# A nanobody against subunit F of a bacterial V-type ATP synthase

Target, V-type ATP synthase subunit F from an Acholeplasmataceae bacterium: MQIEIACIGEREDIILFQGIGITTFVLKDRVDVNQKIDELATSGTKIILVSDIFNEAIAETLERYETKPYPIILSLPLSGVQSEKGLEKIRKDVERAIGINIF

Starting nanobody, numbered sequentially along the chain: QVKLQQSGGGLVQPGGSLRLSCAASESIVSRSVAGWYRQAPGNQRELVATIAILGRINYADSVKGRFTISRDNAKNTVYLQMNNLEPGDTAVYYCNLDLTLLGPGGADYWGQGTQVTVSS

A model of the two together, with the target as the first chain:
């Protein structure tokens, strides 16, 4: 399976990102998040969105991809959002910034 | 720290062409939403064109078909090709690289501005 854009976060409601063609992974364990990043990179994923709760945990993993054209790994401020409206705003901002071509 | 250096403006007759360039001092173009804005005397700054991280392009209606935004990630540079220029295109043009989506530490960078004057 070829995943072009993925989102890794701790919140169950990140599934709303699937509406704009982003494959979602709800993960809470730091080891699982790092493993998933490496798996997605190896399979040719172009963009990986990661909840900022994991910033410290993924620092070493980010260094591995820093000089490569892909994947582009982006940190999302999901951890402080309390509402579905707040999460929807983030989803819309991601859609605009990434420029997803959805069928 | 990050600096955007613009070039390529000037005086041109109606129907002429100019190419604007915007070079970033760090390798950030591929990770940003790149854009061109303009501000004529007495007006607010307005959007001209944007190119998103994966390349979707948007133009203001007033420039569609005449202007082309592009980027070269290897040269860390954004371009605006302006064809068939009209007096109404006279303005100071600004490039913008927007990284604010990237969370803490993401910032919004602006070039110094480049004057474009279209006059018969």
């Amino acid at each position: 399976m070829q995943i072009e854009i993925a989102c890794i976060g701790e919140r169950e409601d990140i599934i709303l990102f699937q509406g704009i063609g982003i494959t979602t992974f709800v993960l809470k364990d730091r080891v699982d998040v790092n493993q998933k990043i490496d798996e997605l990179a190896t399979s040719g994923t172009k963009i990986i969105l990661v909840s900022d709760i994991f910033n410290e945990a993924i620092a070493e993993t980010l260094e591995r991809y820093e000089t490569k054209p892909y994947p582009i790994i982006l940190s999302l401020p999901l951890s402080g959002v309390q509402s579905e409206k707040g999460l929807e705003k983030i989803r819309k901002d991601v859609e605009r910034a990434i420029g997803i071509n959805i069928f | 720290q990050v600096k955007l250096q613009q070039s390529g403006g000037g005086l041109v007759q109606p129907g002429g062409s100019l190419r604007l360039s915007c070079a970033a001092s760090e390798s950030i173009v591929s990770r940003s939403v790149a854009g061109w804005y303009r501000q004529a005397p007495g007006n607010q700054r307005e959007l001209v064109a944007t190119i998103a991280i994966l390349g979707r392009i948007n133009y203001a209606d007033s420039v569609k078909g005449r202007f082309t935004i592009s980027r070269d990630n290897a040269k860390n540079t954004v371009y605006l090709q302006m064809n068939n220029l009209e007096p109404g295109d006279t303005a100071v043009y600004y490039c913008n690289l927007d990284l604010t989506l990237l969370g803490p530490g993401g910032a919004d960078y602006w070039g110094q501005g480049t004057q474009v004057t279209v006059s018969s």

## The site

The target surface centers on the end of a helix (D93, R96, A97, I98) and the chain leaving it, G99 to F103. Beside them lie strand residues I5, I47, I72, L74 and S75. Most of this is greasy, with R96 as the prominent charge.

The starting nanobody leaned on CDR2. I53 packed on A97 and paired with it backbone to backbone; L54 did the same with I98 and also reached I5 and I47. R56 lay on G99. V33 in CDR1 and L101 in CDR3 both packed on A97, and L101 also met V94.

Nothing here was tested at the bench: structures and effects on binding alike are a model's predictions.

## R31S + A52D + L54I

The short version for R31S + A52D + L54I: likely worse binding. In the parent, R31 (CDR1) was only near I72, A52 (CDR2) sat close to R96 through G99, and L54 filled the I5/I47/I98 pocket. The model could not place the variant reliably, so there are no new contacts to compare. Putting a charge at 52, beside apolar A97 and I98, may have hurt. The starting design remained the parent.

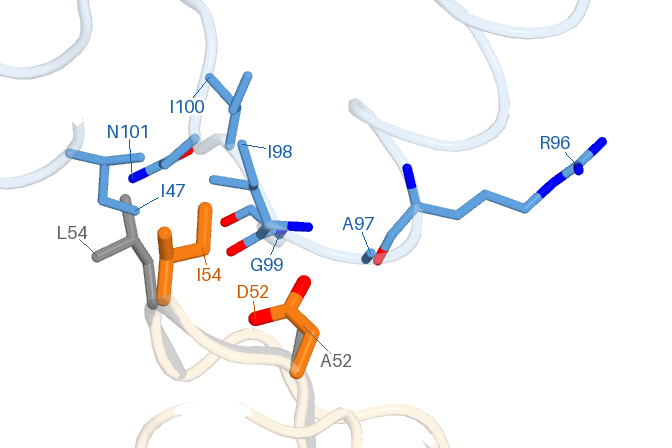
L54I and A52D laid onto the earlier design's pose, near target I47, R96, A97, I98, G99, I100 and N101; old side chains are gray, new ones orange and target residues blue. Throughout, dashed lines are the polar contacts of just the one model drawn; a bond that most other predictions lack is treated as absent in the text.

## R31K + I53L

In silico, the R31K + I53L variant's affinity improved over the parent's. K31's side chain hydrogen-bonded to the target backbone at Y65, E66 and K68, where R31 had only approached I72. L53 kept the backbone pairing with A97 and spread onto I47, I72 and L74. N96 gained a hydrogen bond to R96, while L54 gave up I98 for E4. Leucine's reach into a greasy groove is a plausible reason, but the two mutations were not separated. Both were carried forward.

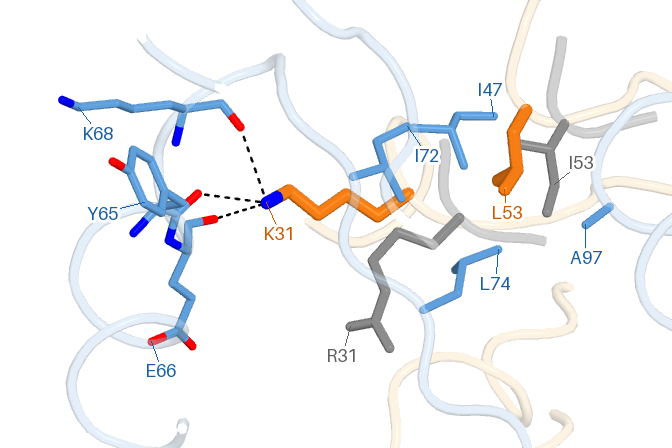
I53L and R31K, with target residues I47, Y65, E66, K68, I72, L74 and A97.

## L101M + G103Q

L101M + G103Q appears detrimental to binding, according to the model. Both sit in CDR3. L101 had packed on L74 and D93 and paired with S75 through its backbone; M101 was merely close to D93 and A97. Position 103 stayed at the fringe of S75 either way. The whole pose moved, and K31 lost its hydrogen bonds to Y65 and K68, although L54 regained I98. The loss of L101's anchoring probably mattered. The parent was kept.

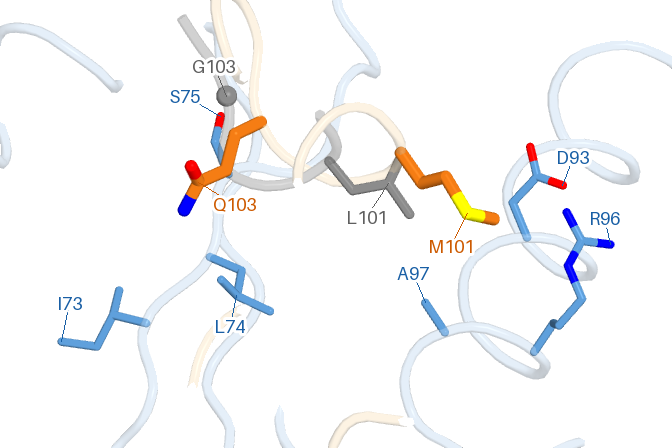
L101M and G103Q, with the old binder laid onto the new pose, near target I73, L74, S75, D93, R96 and A97.

## V33F + L53M + N58T

The short version for V33F + L53M + N58T: likely worse binding. F33 (CDR1) still packed on R96 and A97, as V33 had. In CDR2, M53 kept L74, A97 and the backbone pairing but traded I47 and I72 for I98, and position 58 had no steady contact before or after. N96 lost its hydrogen bond to R96, and D98 no longer packed there. Weaker engagement of R96 may explain the drop. None of the three mutations was kept.

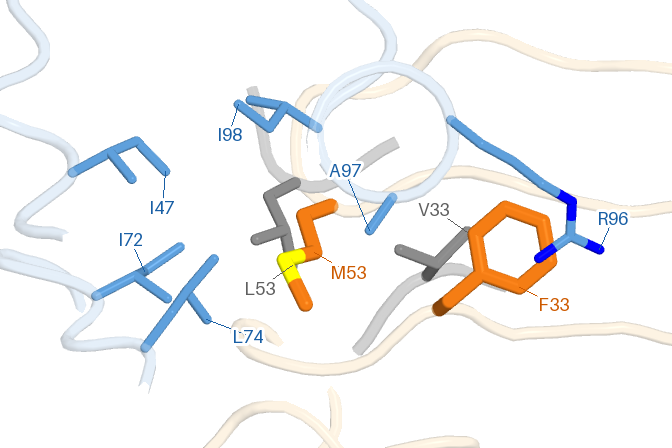
L53M and V33F, with target residues I47, I72, L74, R96, A97 and I98.

## L53I + R56K + I57T

In silico, the L53I + R56K + I57T variant's affinity was on par with the parent's. All three lie in CDR2. I53 held A97 and I72 but let go of I47 and L74; K56 packed on G99 just as R56 had; position 57 touched nothing steadily in either design. L54 swapped E4 for I98, and N96 lost R96. The similar chemistry of each swap fits a small net effect. With no gain, the parent stayed.

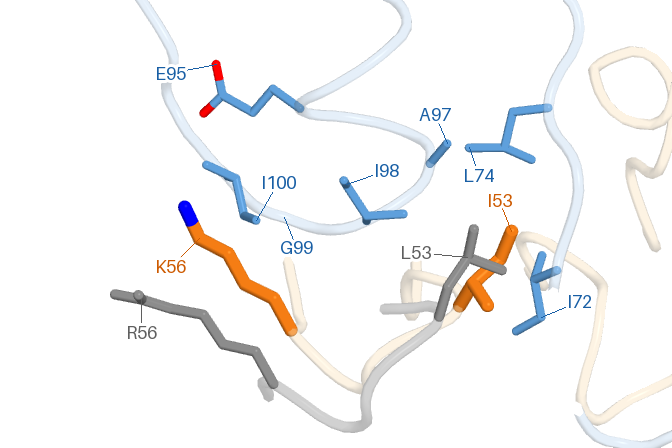
L53I and R56K, with target residues I72, L74, E95, A97, I98, G99 and I100.

## S30E + A52L + L54M

S30E + A52L + L54M appears strongly detrimental to binding in the model. S30 (CDR1) had only skirted I72, but A52 packed on I98 and L54 on E4, I5, K46 and I47. No trustworthy pose emerged for the variant, so the contacts cannot say which mutation was at fault. One suspicion is size: leucine at 52 is much bulkier than the alanine that fitted against I98. The parent was unchanged.

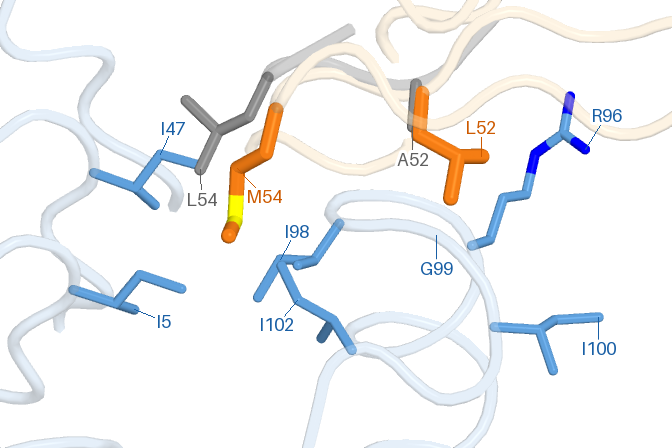
L54M and A52L laid onto the earlier design's pose, near target I5, I47, R96, I98, G99, I100 and I102.

## L101Y + G103Y

The short version for L101Y + G103Y: likely much worse binding. In the parent, L101 packed on L74 and D93 and paired with the backbone of S75, with G103 close by. With two tyrosines in CDR3, the model lost confidence in how the binder docks. Two large rings may simply be too much bulk here. Neither was carried forward.

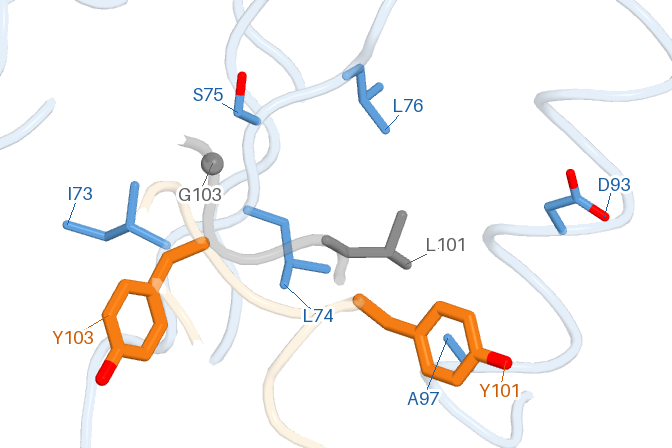
L101Y and G103Y, with target residues I73, L74, S75, L76, D93 and A97.

## A52L + D98F

In silico, the A52L + D98F variant's affinity declined relative to the parent's. D98 (CDR3) had packed on R96 and formed a salt bridge with it. F98 kept the packing, and D108 took over the salt bridge. L52, however, only hovered near R96 to G99 where A52 had packed on I98. The pose shifted, costing L101 both L74 and its pairing with S75. Crowding by L52 is a possible cause. The parent stood.

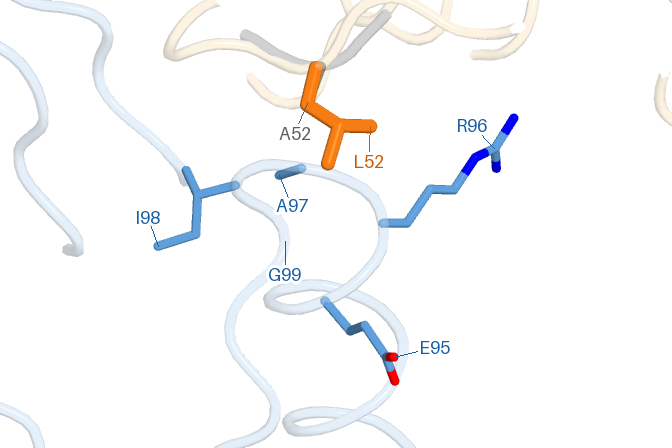
A52L, with target residues E95, R96, A97, I98 and G99.

## V33W + G103Q

V33W + G103Q appears strongly detrimental to binding in the model. V33 (CDR1) had packed on R96 and A97, and G103 sat at the edge of S75. The variant's placement was too uncertain to read contacts from. Tryptophan is far larger than valine and may not fit against the helix from this position, though G103Q could have contributed. Both were dropped.

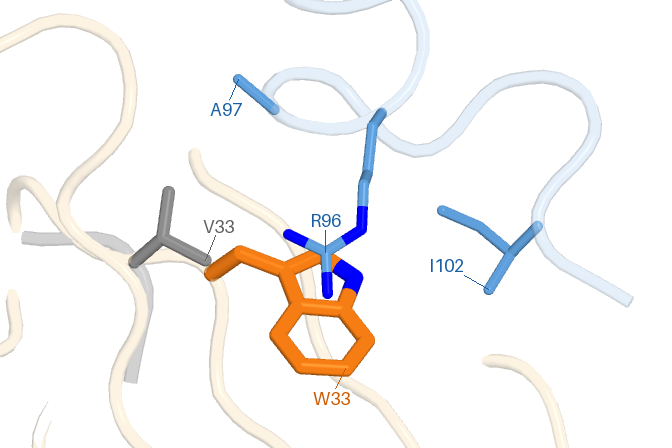
V33W, with target residues R96, A97 and I102.

## S30N + N58S + D98W

The short version for S30N + N58S + D98W: likely much better binding. W98 (CDR3) packed on D93, R96 and A97, while D108 picked up the salt bridge to R96 that D98 had made. In CDR2, S58 packed on F103, where N58 had met nothing steadily, and neighboring A60 joined it. N30 made no steady contact. There were losses too: K31 to Y65, L53 to L74 and L101 to S75. Tryptophan's broad aromatic face probably helped, but the three mutations share the credit. All three entered the new parent.

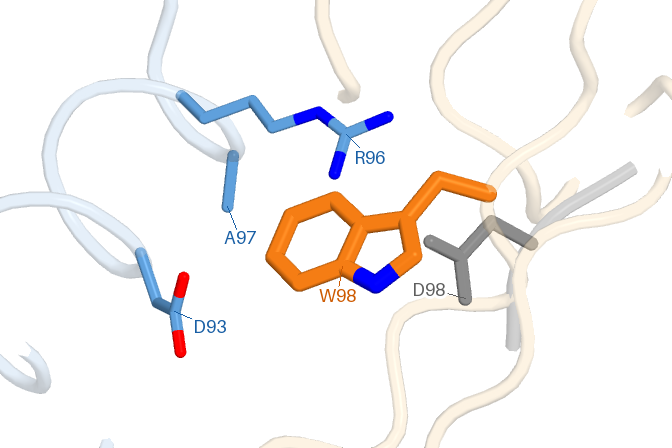
D98W, with target residues D93, R96 and A97.

## T50D + S58G

In silico, the T50D + S58G variant's affinity declined sharply relative to the parent's. Both lie in CDR2 against the end of the target chain. T50 had packed on I102 and S58 on F103; D50 and G58 were reduced to glancing proximity. A60 lost F103, and both N96 and D108 lost R96. A charge facing apolar I102 and F103 is a likely problem. The parent was retained.

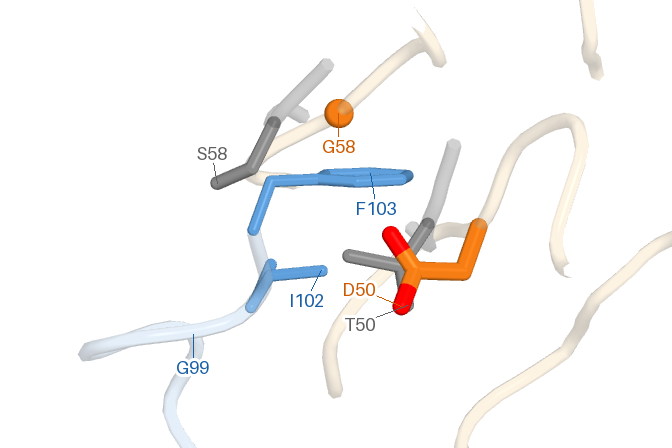
S58G and T50D, with target residues G99, I102 and F103.

## L53V + N96G

L53V + N96G appears strongly detrimental to binding in the model. L53 (CDR2) had packed on I47, I72 and A97 while pairing with A97's backbone, and N96 (CDR3) had hydrogen-bonded to R96. The variant gave no dependable pose. Valine is shorter than leucine, and glycine has no side chain to offer R96, so either could be to blame. Neither was kept.

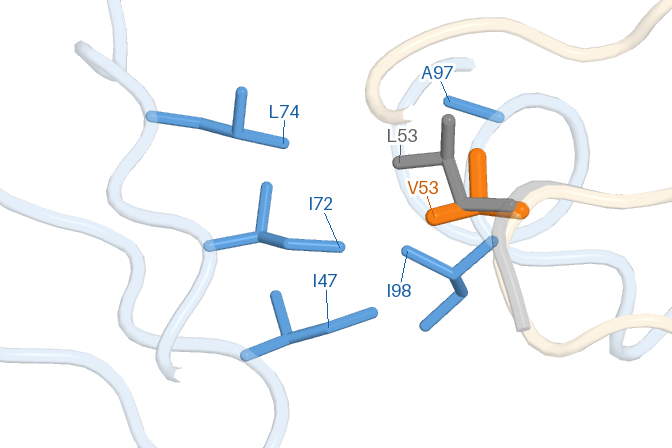
L53V, with target residues I47, I72, L74, A97 and I98.

## L53V + R56K

The short version for L53V + R56K: likely much worse binding. Here N96 was intact, and the second change was R56, which had packed on G99. Again the model could not settle on a docked arrangement. Valine's smaller size is a reasonable suspect, but R56K came with it, so the case is not closed. The parent did not change.

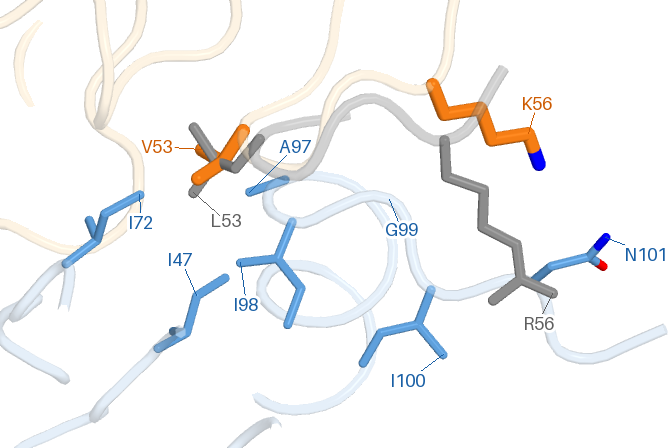
L53V and R56K, with target residues I47, I72, A97, I98, G99, I100 and N101.

## L54H + Y59F

In silico, the L54H + Y59F variant's affinity declined sharply relative to the parent's. L54 had packed on E4, K46 and I47, whereas Y59, also in CDR2, was only near F103. The variant had no reliable pose. Histidine is more polar than leucine and suits the greasy surface of I47 less well, which may account for the fall. The parent was kept.

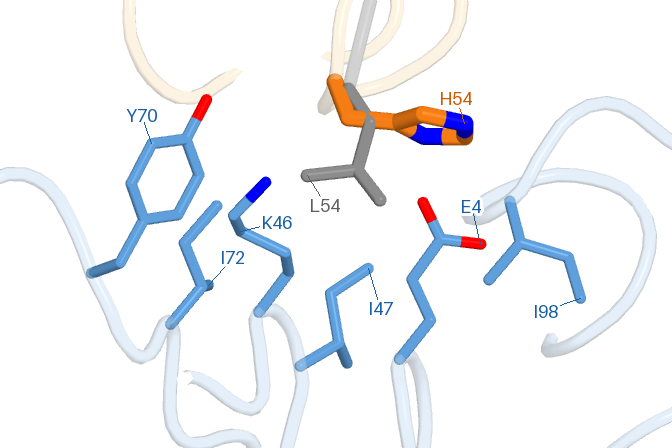
L54H laid onto the earlier design's pose, near target E4, K46, I47, Y70, I72 and I98.

## L54K + L102T

L54K + L102T appears strongly detrimental to binding in the model. K54's side chain made hydrogen bonds to the backbone of Y65, E66 and K68 and packed on I72, but abandoned E4, K46 and I47. T102 (CDR3) only neared the target's N55. The pose shifted: L47 and S58 lost F103, and L53 lost I47. New polar contacts apparently did not repay the lost apolar packing. Neither mutation advanced.

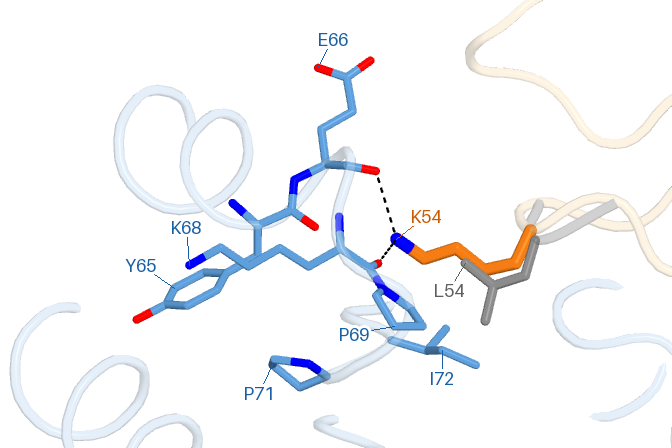
L54K, with the old binder laid onto the new pose, near target Y65, E66, K68, P69, P71 and I72.

## A52D + S58I

The short version for A52D + S58I: likely much worse binding. D52 still packed on I98 and added A97, yet I58 lost the F103 contact that S58 had made. The pose moved; L47 lost F103 and L53 lost I47, while K31 gained a salt bridge to E66. Burying a charge against I98 is a plausible penalty, though S58I may share it. The parent remained.

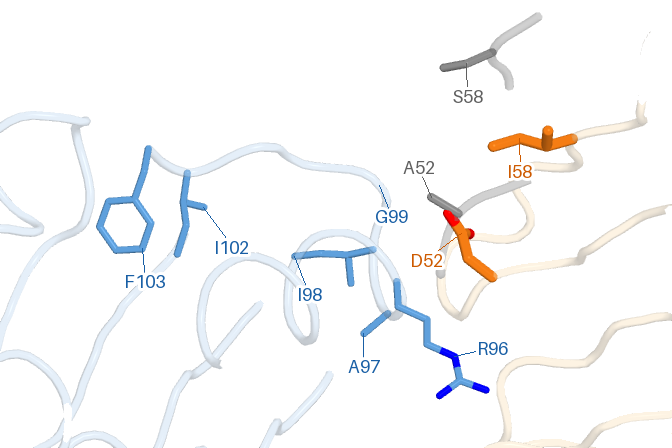
A52D and S58I, with target residues R96, A97, I98, G99, I102 and F103.

## T100P + G103S

In silico, the T100P + G103S variant's affinity improved over the parent's. Both are in CDR3. P100 packed on L74 just as T100 had, and S103 made no steady contact where G103 had been near P77. The contacts therefore do not explain the gain. A stiffer loop is possible, since proline restricts the backbone. Both mutations were carried forward.

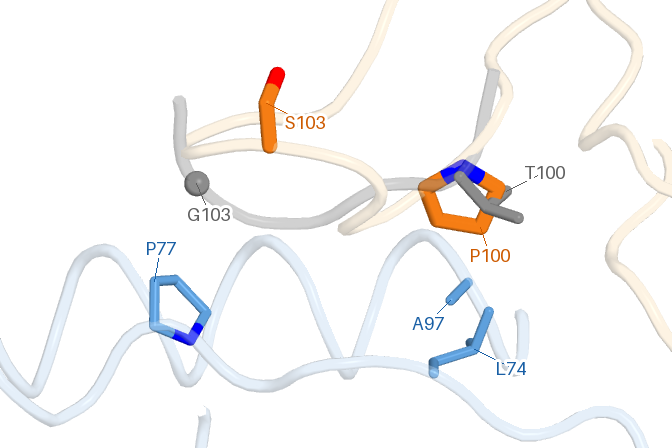
T100P and G103S, with target residues L74, P77 and A97.

## I28R + R56K

I28R + R56K appears strongly detrimental to binding in the model. Position 28 (CDR1) had no steady contact before or after. K56 kept the side-chain hydrogen bond to G99's backbone and the packing on G99, but lost I100. K31 gained E66, K68 and P69, while L47 lost F103 and S58 lost both I102 and F103. Looser contact with the end of the target chain may be the reason; the contacts do not show which mutation caused it. The parent stayed.

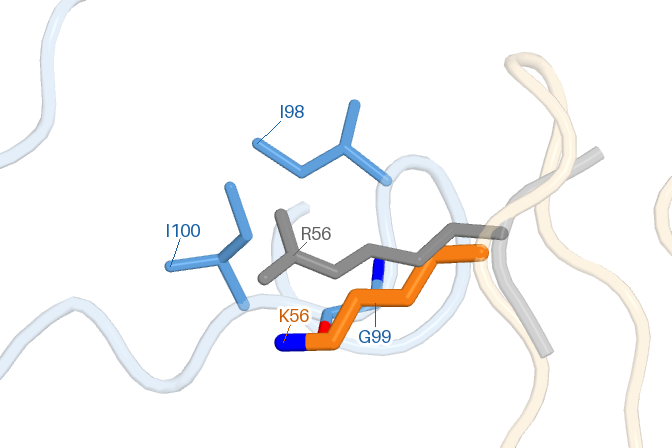
R56K, with target residues I98, G99 and I100.

## L53I + R56K + W98D

The short version for L53I + R56K + W98D: likely much worse binding. I53 kept its pairing with A97 but lost I47 and I72, K56 held only G99, and D98 touched nothing steadily where W98 had covered D93, R96 and A97. The pose shifted, with L47 losing F103 and A52 losing I98. Removing the large aromatic surface probably mattered, though the other two mutations may have added to the loss. None was kept.

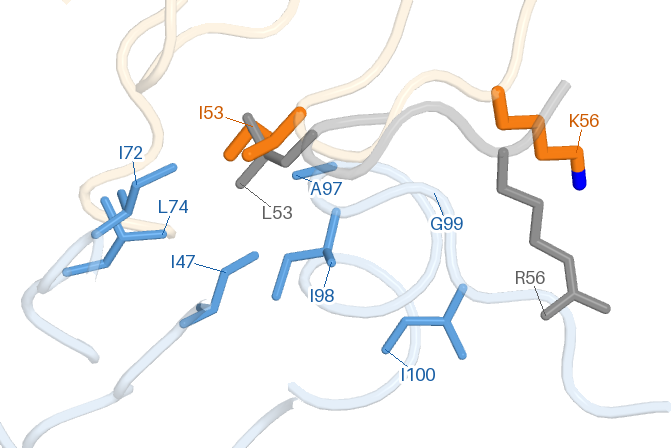
L53I and R56K, with target residues I47, I72, L74, A97, I98, G99 and I100.

## The best design

The best design was therefore the parent from T100P + G103S. It carries R31K, I53L, S30N, N58S, D98W, T100P and G103S, and is predicted to bind far better than the start, with a confidently modelled interface.

Best design: QVKLQQSGGGLVQPGGSLRLSCAASESIVNKSVAGWYRQAPGNQRELVATIALLGRISYADSVKGRFTISRDNAKNTVYLQMNNLEPGDTAVYYCNLWLPLLSPGGADYWGQGTQVTVSS

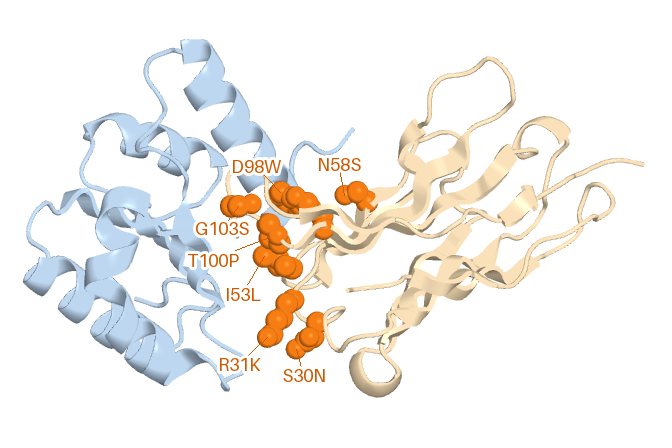
The whole final complex, with the target in pale blue, the binder in pale orange and the side chains that differ from the start as orange spheres.

## What this target wants from a binder

The predictions favor a greasy CDR2 core. Leucine at 53 covers I47, I72 and A97 while its backbone pairs with A97. Isoleucine was tolerated in one earlier background, but both designs with valine fared far worse. Leucine at 54 sits among E4, I5, K46, I47 and Y70; every replacement tried there accompanied a decline. Position 52 seems to want something small and uncharged against I98, as designs with aspartate or leucine all did worse.

Around R96, the favored set is a broad aromatic at 98, N96 for a hydrogen bond and D108 for a salt bridge. The aromatic's value is not cleanly isolated, and phenylalanine came only alongside A52L. V33 is best left modest in size, since designs with larger aromatics there lost ground.

The end of the target chain, G99 to F103, favors R56 on G99 and I100, T50 on I102, S58 on I102 and F103, and L47 and A60 on F103. Lysine at 56 was neutral in one early combination but present in several poor later ones. A charge at 50 is best avoided. In CDR3, P100 on L74 is favored, for reasons the contacts leave open.

The broad lesson is to match the apolar surface with well-fitted apolar side chains, reserve polar groups for R96 and exposed backbone, and be wary of new hydrogen bonds bought by giving up that packing.